The starting design is an 89-residue, three-helix minibinder, modelled against a cold-shock protein from Erythrobacteraceae.

Target sequence: MTHYGKIHSYDATKGAGMITPEKGGDALPFAKADLQQQAEVPKADQRYGYETKQGDGGKAHAINLQMEQGDSDSSSKQQS

Starting design: SNLSSYAKYARRLREIIADVAQLRRDIPEAHKNNARDEMLMLLVALEHIRDESREDRKKVSPKLAREFARAIREAKALIREINDRMDAN

Co-folded model of the target and the binder:
């Protein structure tokens, strides 16, 4: 199931970051390897689509992160 | 390459374990919200390296698999400890 959120933080040294769901809730951790565009460095407030993966004793993690362009695209459905 | 992929993954695992141990020592002195986020990021880094080692099409030895499982259990236990300390304040 695809969700949308904005990058909260990214630490290139750890190769991991946090993404905040647009619908609310706790920020989720993600790994660099789960970015679909690894040549692009995530920036705070960039919108990403993602899926969640549930760990047994841990928190849900974001996976399959795909950067949205931020233009008026179907993912935003925003009108001026 | 001259060192096996096993050695690369084992070294990275030890580095992350050392970072977890350092963070555990710093919790009483550090900002507690940041400690939780740092642990969550280290946990996903552990899971990524485990999965990368499997996808590298090299044999993942039972020993390395046990080491990853142990490190992940310890990281999750520390996350619970961090959360408990945050709740105690």
């Amino acid at each position: 199931m695809t969700h949308y959120g904005k990058i909260h933080s990214y630490d290139a040294t750890k190769g991991a970051g946090m993404i905040t769901p647009e619908k609310g809730g706790d920020a989720l951790p993600f790994a660099k390897a789960d970015l679909q565009q690894q040549a692009e460095v995530p920036k705070a407030d960039q919108r990403y689509g993602y899926e969640t993966k549930q760990g047994d004793g841990g928190k849900a993690h974001a996976i399959n992160l795909q950067m949205e362009q931020g233009d008026s695209d179907s993912s935003s459905k925003q009108q001026s | 390459s001259n060192l096996s992929s096993y050695a690369k993954y084992a070294r990275r695992l030890r580095e992350i374990i050392a970072d977890v141990a350092q963070l555990r020592r710093d919790i009483p002195e550090a900002h507690k919200n940041n400690a939780r986020d740092e642990m969550l990021m280290l946990l996903v880094a552990l899971e990524h390296i485990r999965d990368e080692s499997r996808e590298d099409r090299k044999k993942v030895s039972p020993k390395l698999a046990r080491e990853f499982a142990r490190a992940i259990r310890e990281a999750k236990a520390l996350i619970r400890e961090i959360n408990d300390r945050m709740d105690a304040n």

The binder lays its second helix across the target's strands and neighboring loops. Its Met41 covers target Lys14, Ala16, Gly17 and Met18, while its Val44 sits against Pro29, Phe30, Ala31 and His61. Around them, binder Asp37 meets Met18, Glu38 and Leu42 meet Lys14, Leu40 meets Pro29 and Lys59, and His48 reaches Ala33.

None of these binders has been made or tested; all structures and binding effects are predictions. Every substitution is in the binder, and each mutant is compared with the baseline, the best design up to that point.

## Mutant 1

Binder His48 touches target Ala33, while Ala7 in helix 1 and Glu29 in a loop have no lasting contact. Would Ala7Leu, Glu29Asp and His48Tyr help or hurt the predicted interaction?

Neither, really, and the baseline stays. The mutant cannot be placed reliably on the target, so this is only weak evidence that tyrosine is tolerated at 48.

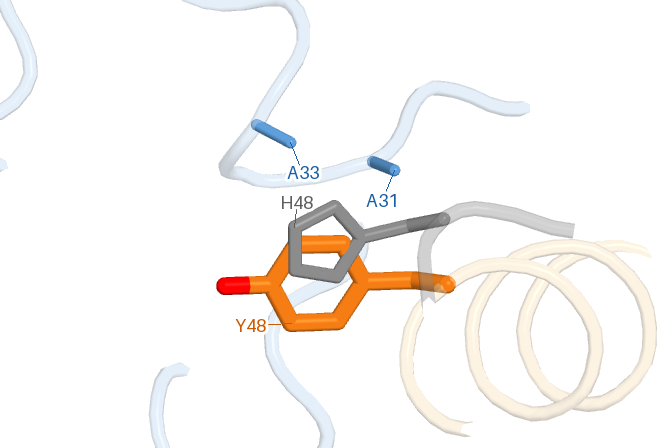
His48Tyr near target Ala31 and Ala33, with the old side chain gray, the new one orange and target residues blue. Only one of the repeated predictions is pictured each time, with dashes for its possible hydrogen bonds; the text follows the consensus of the predictions, so the two can differ.

## Mutant 2

Binder Val44 nestles among target Pro29, Phe30, Ala31 and His61. If the baseline acquired Val44Ala, which way would predicted binding move?

Downward, most likely, so valine stays. The mutant's placement is uncertain, but alanine lacks valine's two methyl branches and probably leaves this largely nonpolar patch underfilled when nothing else changes.

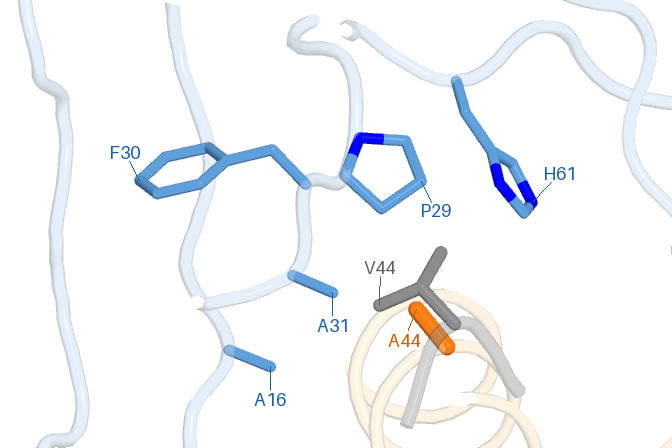
Val44Ala with target Ala16, Pro29, Phe30, Ala31 and His61.

## Mutant 3

In helix 2, Met41 covers target Lys14 and Ala16 through Met18, Leu42 touches Lys14, and His48 touches Ala33. What is the impact of Met41Tyr, Leu42Glu and His48Val on binding strength?

Predicted strength decreases, and the set is dropped. No dependable pose emerges. A rigid ring may fit the shallow surface around Gly17 less well than flexible methionine, though either other substitution could be responsible.

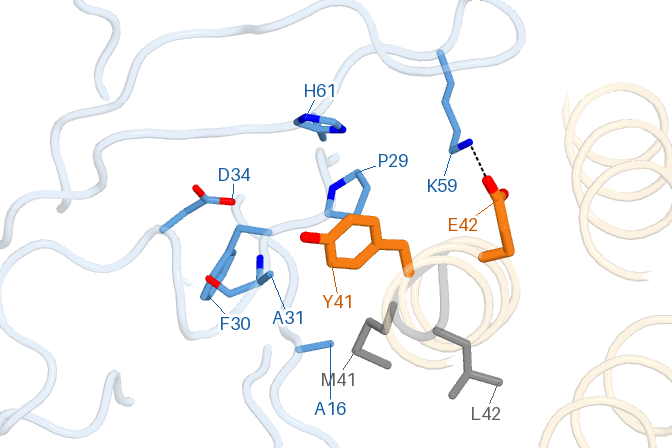
Met41Tyr and Leu42Glu near target Ala16, Pro29, Phe30, Ala31 and His61.

## Mutant 4

Arg12, in binder helix 1, only grazes target Thr13 and Lys14. Does Arg12Lys make the binder less effective?

No, it is predicted to be about equally effective, and the baseline is unchanged. The lysine holds no lasting contact. Exchanging one long, positive side chain for another probably matters little where the original contributed so little.

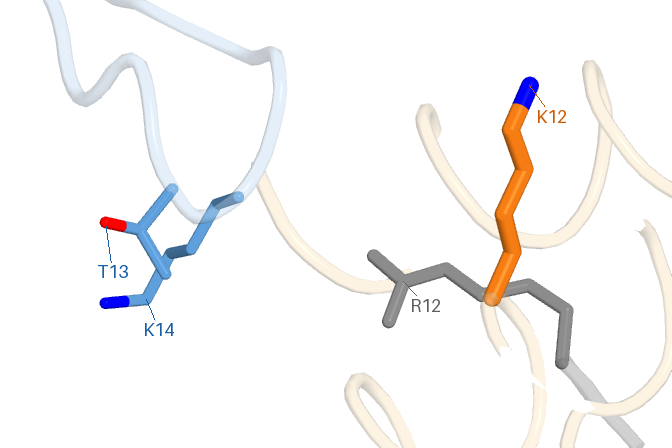
Arg12Lys beside target Thr13 and Lys14.

## Mutant 5

Binder Lys32 lies in helix 2 without a stable target contact. Say we introduce Lys32Leu: gain, loss or no real change in binding?

A predicted gain, and this becomes the baseline. Leu32 does not engage the target either, but binder Glu38 now forms a salt bridge with target Lys14. The effect seems indirect, perhaps because leucine favors helices and steadies this one.

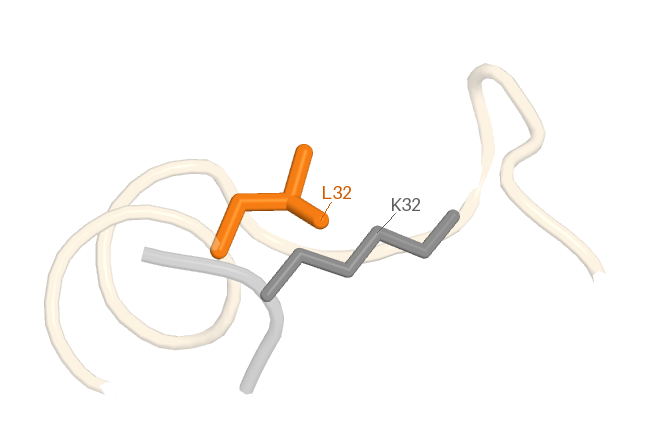
Lys32Leu, with no target residue close enough to draw.

## Mutant 6

Binder Tyr9 hydrogen-bonds to the backbone of target Thr13 and leans on Lys14. Met41 covers Ala16 through Met18, and Glu47 lies near the similarly charged Asp56. How does a mutant with Tyr9Arg, Met41Arg and Glu47Phe compare with the baseline?

It probably underperforms by a wide margin and is discarded. With no reliable pose, the cause is conjecture: the arginines could bring positive charge close to target Lys14, and Arg41 would put a charged group on a nonpolar surface.

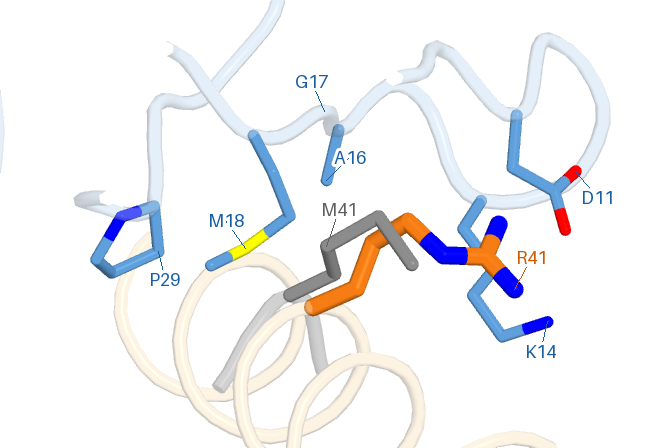
Met41Arg, overlaid on the baseline's pose, with target Lys14, Ala16, Gly17 and Met18.

## Mutant 7

Binder Asp37 rests on target Met18 and His48 on Ala33, while Asn83 in helix 3 skims Asp26 and Lys59. Would Asp37Phe, His48Leu and Asn83Gln help or hurt?

They are predicted to hurt badly, and none is kept. The model finds no convincing placement. Phenylalanine may be too bulky beside Met18, or leucine a poor replacement for the histidine ring; the effects cannot be separated.

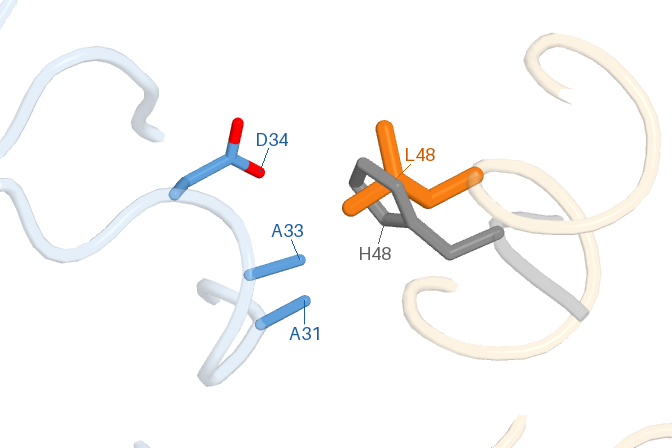
His48Leu near target Ala31, Ala33 and Asp34.

## Mutant 8

Binder Val44 occupies the patch around target Pro29, His48 touches Ala33, and Lys76 in helix 3 lies against Asp56. With Val44Leu, His48Tyr and Lys76Pro, which way would predicted binding move?

Sharply downward, so the baseline stands. The bound arrangement is unresolved. His48Tyr appeared in a neutral mutant earlier, which shifts suspicion toward the longer leucine crowding the patch or proline disrupting helix 3.

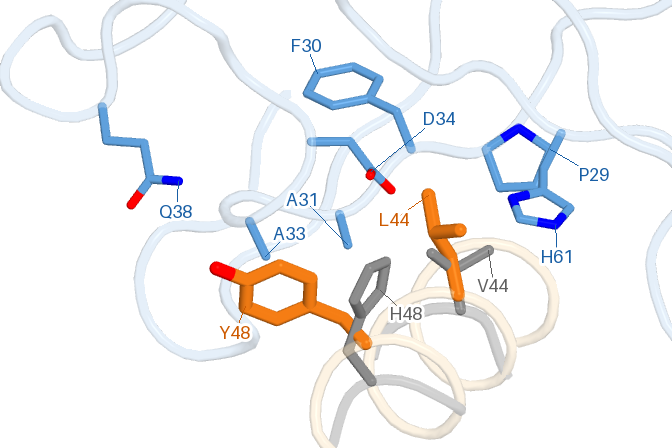
Val44Leu and His48Tyr, overlaid on the baseline's pose, with target Pro29, Phe30, Ala31, Ala33 and His61.

## Mutant 9

Binder Arg50 forms a salt bridge with target Asp56, Lys76 touches that same aspartate, and Val44 fills the Pro29 patch. What do Val44Trp, Arg50Tyr and Lys76Gln do to binding strength?

Predicted strength falls steeply, and the set is rejected. No trustworthy pose is found. Tryptophan is plausibly too large for valine's place, and the other substitutions remove positive charges that suit Asp56.

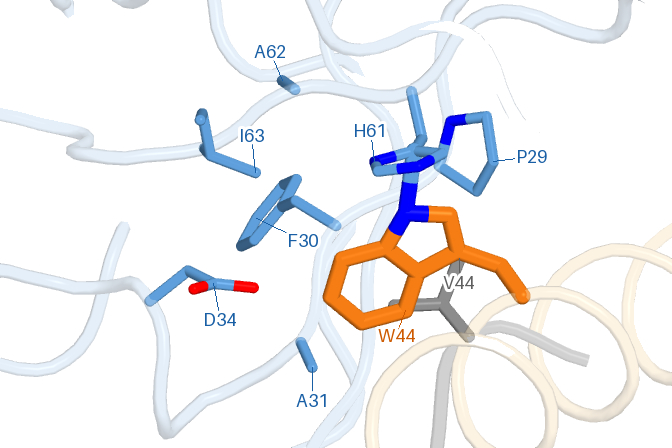
Val44Trp among target Pro29, Phe30, Ala31 and His61.

## Mutant 10

Binder Leu40 touches target Met18 and Pro29, Val44 contacts Pro29 through Ala31 and His61, and Glu47 sits near Asp56. Do Leu40Tyr, Val44Ala and Glu47Pro make the binder less effective?

No, it is predicted to be about as effective, and the baseline is retained. Tyr40 lies against Pro29 and Lys59, Ala44 keeps only Pro29 and His61, and Pro47 has no lasting contact. The bridge from binder Arg50 to Asp56 disappears. Since Val44Ala alone was unfavorable, the larger tyrosine or the removal of repulsion at 47 may be compensating.

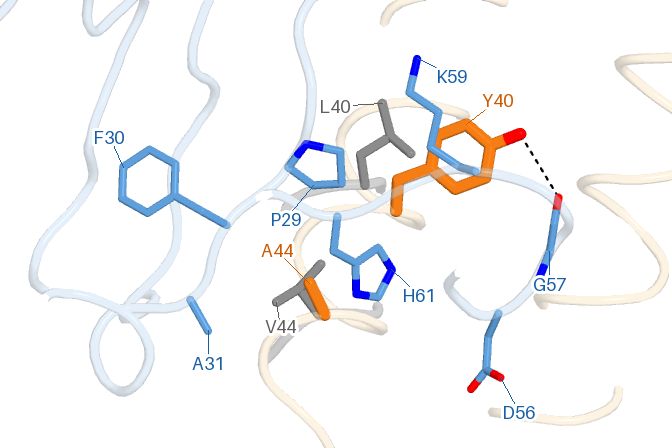
Val44Ala and Leu40Tyr with target Pro29, Phe30, Ala31, Lys59 and His61.

## Mutant 11

In helix 2, Leu40 touches target Met18 and Pro29, Arg50 pairs with Asp56, and Glu52 has no steady partner. Say we introduce Leu40Val, Arg50Lys and Glu52Asp: gain, loss or no real change?

A predicted loss, so these are left behind. The pose is uncertain. Each substitution preserves chemical character but shortens the side chain, which may cost reach at 40 and 50. Valine and aspartate also favor helices less than the residues they replace.

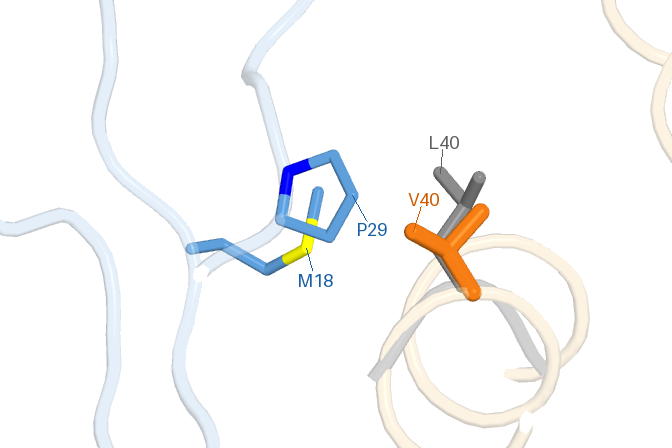
Leu40Val, overlaid on the baseline's pose, with target Met18 and Pro29.

## Mutant 12

Binder Tyr9 meets target Lys14 and hydrogen-bonds to the Thr13 backbone, while Ile79 and Arg80 in helix 3 make no consistent contact. How does a mutant with Tyr9Asp, Ile79Gln and Arg80Lys compare with the baseline?

It probably underperforms and is set aside. Its placement is unreliable, but aspartate is likely too short to reproduce tyrosine's contacts. A polar residue at 79 might also loosen the binder's own fold.

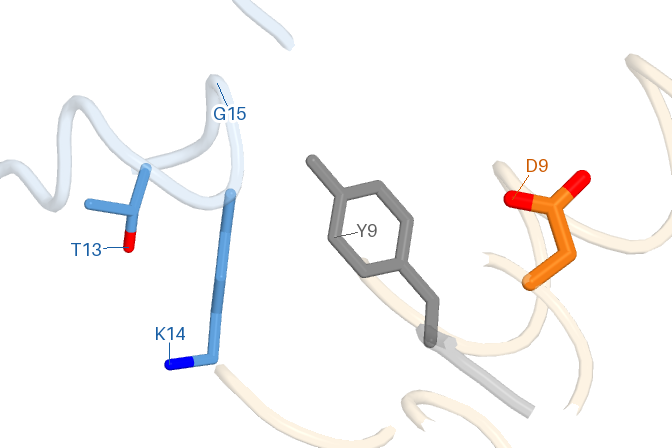
Tyr9Asp, overlaid on the baseline's pose, with target Thr13, Lys14 and Gly15.

## Mutant 13

In the current baseline, Arg12 in helix 1, Asn33 in helix 2 and Lys58 in a loop all lack stable target contacts. Would Arg12Ile, Asn33Lys and Lys58Arg help or hurt?

They are predicted to help greatly, and all three enter the baseline. The pose shifts. Ile12 settles against target Thr13 and Lys14, Lys33 forms a salt bridge with Asp26, and Arg58 stays uninvolved. Binder Ile16 now touches Lys14, Asp19 pairs with it, and Arg36 pairs with Asp26. Glu38 loses Lys14, and Arg50 loses its bridge to Asp56.

Isoleucine probably suits the hydrocarbon stem of Lys14 better than the positive arginine or lysine did, while Lys33 adds a complementary charge elsewhere. Neither can be credited alone.

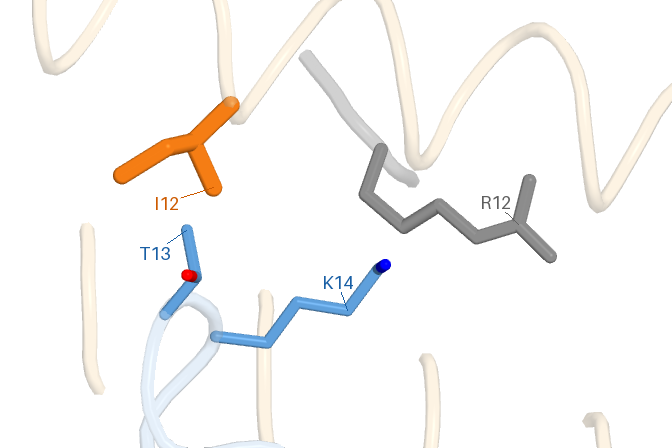
Arg12Ile with target Thr13 and Lys14, the earlier binder overlaid on the mutant's pose.

## Mutant 14

Binder Asp37 still meets target Met18, Val44 touches Pro29 through Ala31, and Asn83 brushes Lys59. If the baseline acquired Asp37Leu, Val44Ser and Asn83Arg, which way would predicted binding move?

Far downward, and the mutant is dropped. It has no well-defined pose. Small, polar serine probably fills the nonpolar patch poorly, Arg83 could repel target Lys59, and the loss of Asp37 may contribute too.

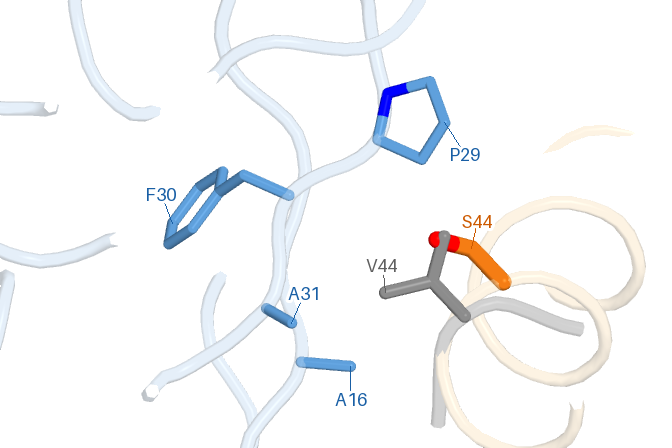
Val44Ser with target Ala16, Pro29, Phe30 and Ala31.

## Mutant 15

Glu47 in helix 2 now has no persistent target contact, nor do Glu67 and Asp84 in helix 3. What is the impact of Glu47Ser, Glu67Arg and Asp84Arg on binding strength?

Predicted strength increases, and all three are carried forward. Ser47 lightly touches target Asp56, binder Leu43 comes to rest against that aspartate, and neither arginine engages the target. Removing negative charge may let helix 2 approach Asp56, though the contacts explain the gain only partly.

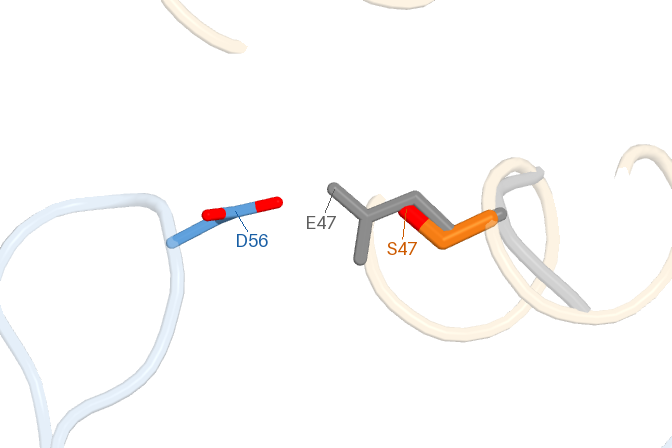
Glu47Ser beside target Asp56.

## Mutant 16

Binder Glu15 grazes target Thr13 and Lys14, Val44 sits in the Pro29 patch, and Lys76 lies against Asp56. Do Glu15Tyr, Val44Trp and Lys76Tyr make the binder less effective?

Yes, far less by prediction, so the baseline holds. No credible pose emerges. As in mutant 9, tryptophan at 44 comes with the loss of Lys76, so crowding and a missing positive charge both remain plausible causes.

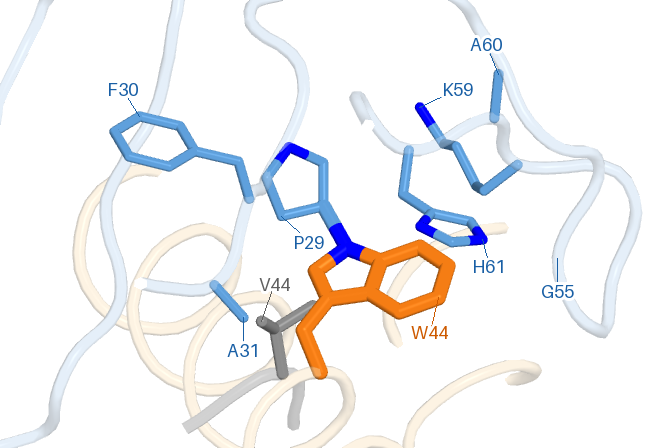
Val44Trp among target Pro29, Phe30, Ala31, Lys59 and His61.

## Mutant 17

Binder Arg36 pairs with target Asp26 but also lies near the target's positive Lys59. Asn83 just reaches Gly57, and the binder's own Lys59, in a loop, has no steady contact. Say we introduce Arg36Asp, Lys59Ala and Asn83Gln: gain, loss or no real change?

A predicted gain, and the set is kept. Asp36 forms a salt bridge with target Lys59, Gln83 hydrogen-bonds to the Gly57 backbone, and Ala59 remains uninvolved. Binder Lys33 still pairs with Asp26, although it now sits near target Lys59. Turning repulsion into attraction at 36 and extending the amide at 83 may both help. Asn83Gln also appeared in mutant 7, so it does not secure a gain in every combination.

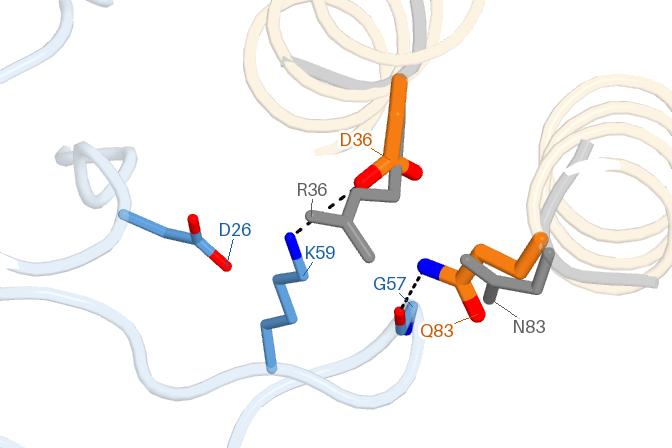
Arg36Asp and Asn83Gln with target Asp26, Gly57 and Lys59.

## What the target asks of a binder

Mutant 17 is the best design overall, with a confidently modelled interface and far better predicted binding than the start. It combines the substitutions of mutants 5, 13, 15 and 17.

Final design: SNLSSYAKYARILREIIADVAQLRRDIPEAHLKNADDEMLMLLVALSHIRDESREDRRAVSPKLARRFARAIREAKALIREIQRRMDAN

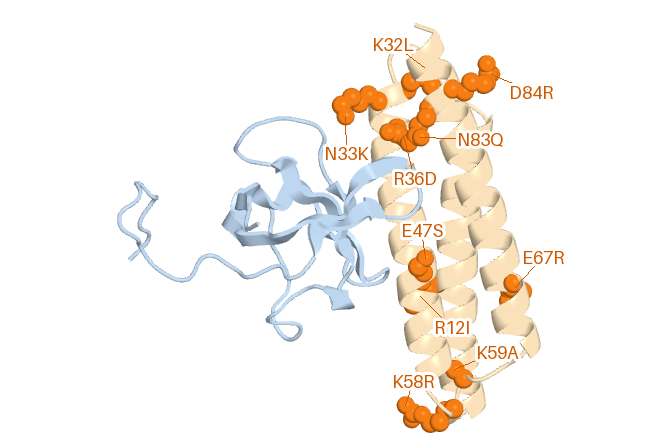
The final complex, with the target pale blue, the binder pale orange and side chains that differ from the start as orange spheres.

The predictions favor a closely fitted, nonpolar center on helix 2: flexible Met41 over target Ala16 through Met18, and compact Val44 against Pro29, Phe30, Ala31 and His61. Binder Asp37, Leu40 and His48 flank this center, and no mutant that replaces any of these five residues improves on its baseline. Target Lys14 favors nonpolar neighbors, supplied by binder Ile16, Leu42, Ala45 and Ile49, with Asp19 for its charge and Ile12 against the adjacent Thr13.

At the rim, the predictions favor matched polar partners: binder Lys33 for target Asp26, Asp36 for Lys59, Lys76 for Asp56 and Gln83 for the Gly57 backbone, with a small, neutral residue at 47.

They disfavor shrinking Val44 without compensation. Less certainly, because these changes come in groups, they disfavor bulky or polar residues at 44, aromatic or charged ones at 41, large nonpolar ones at 37, loss of the positive charge at 76, and like charges facing target Lys14, Asp56 or Lys59.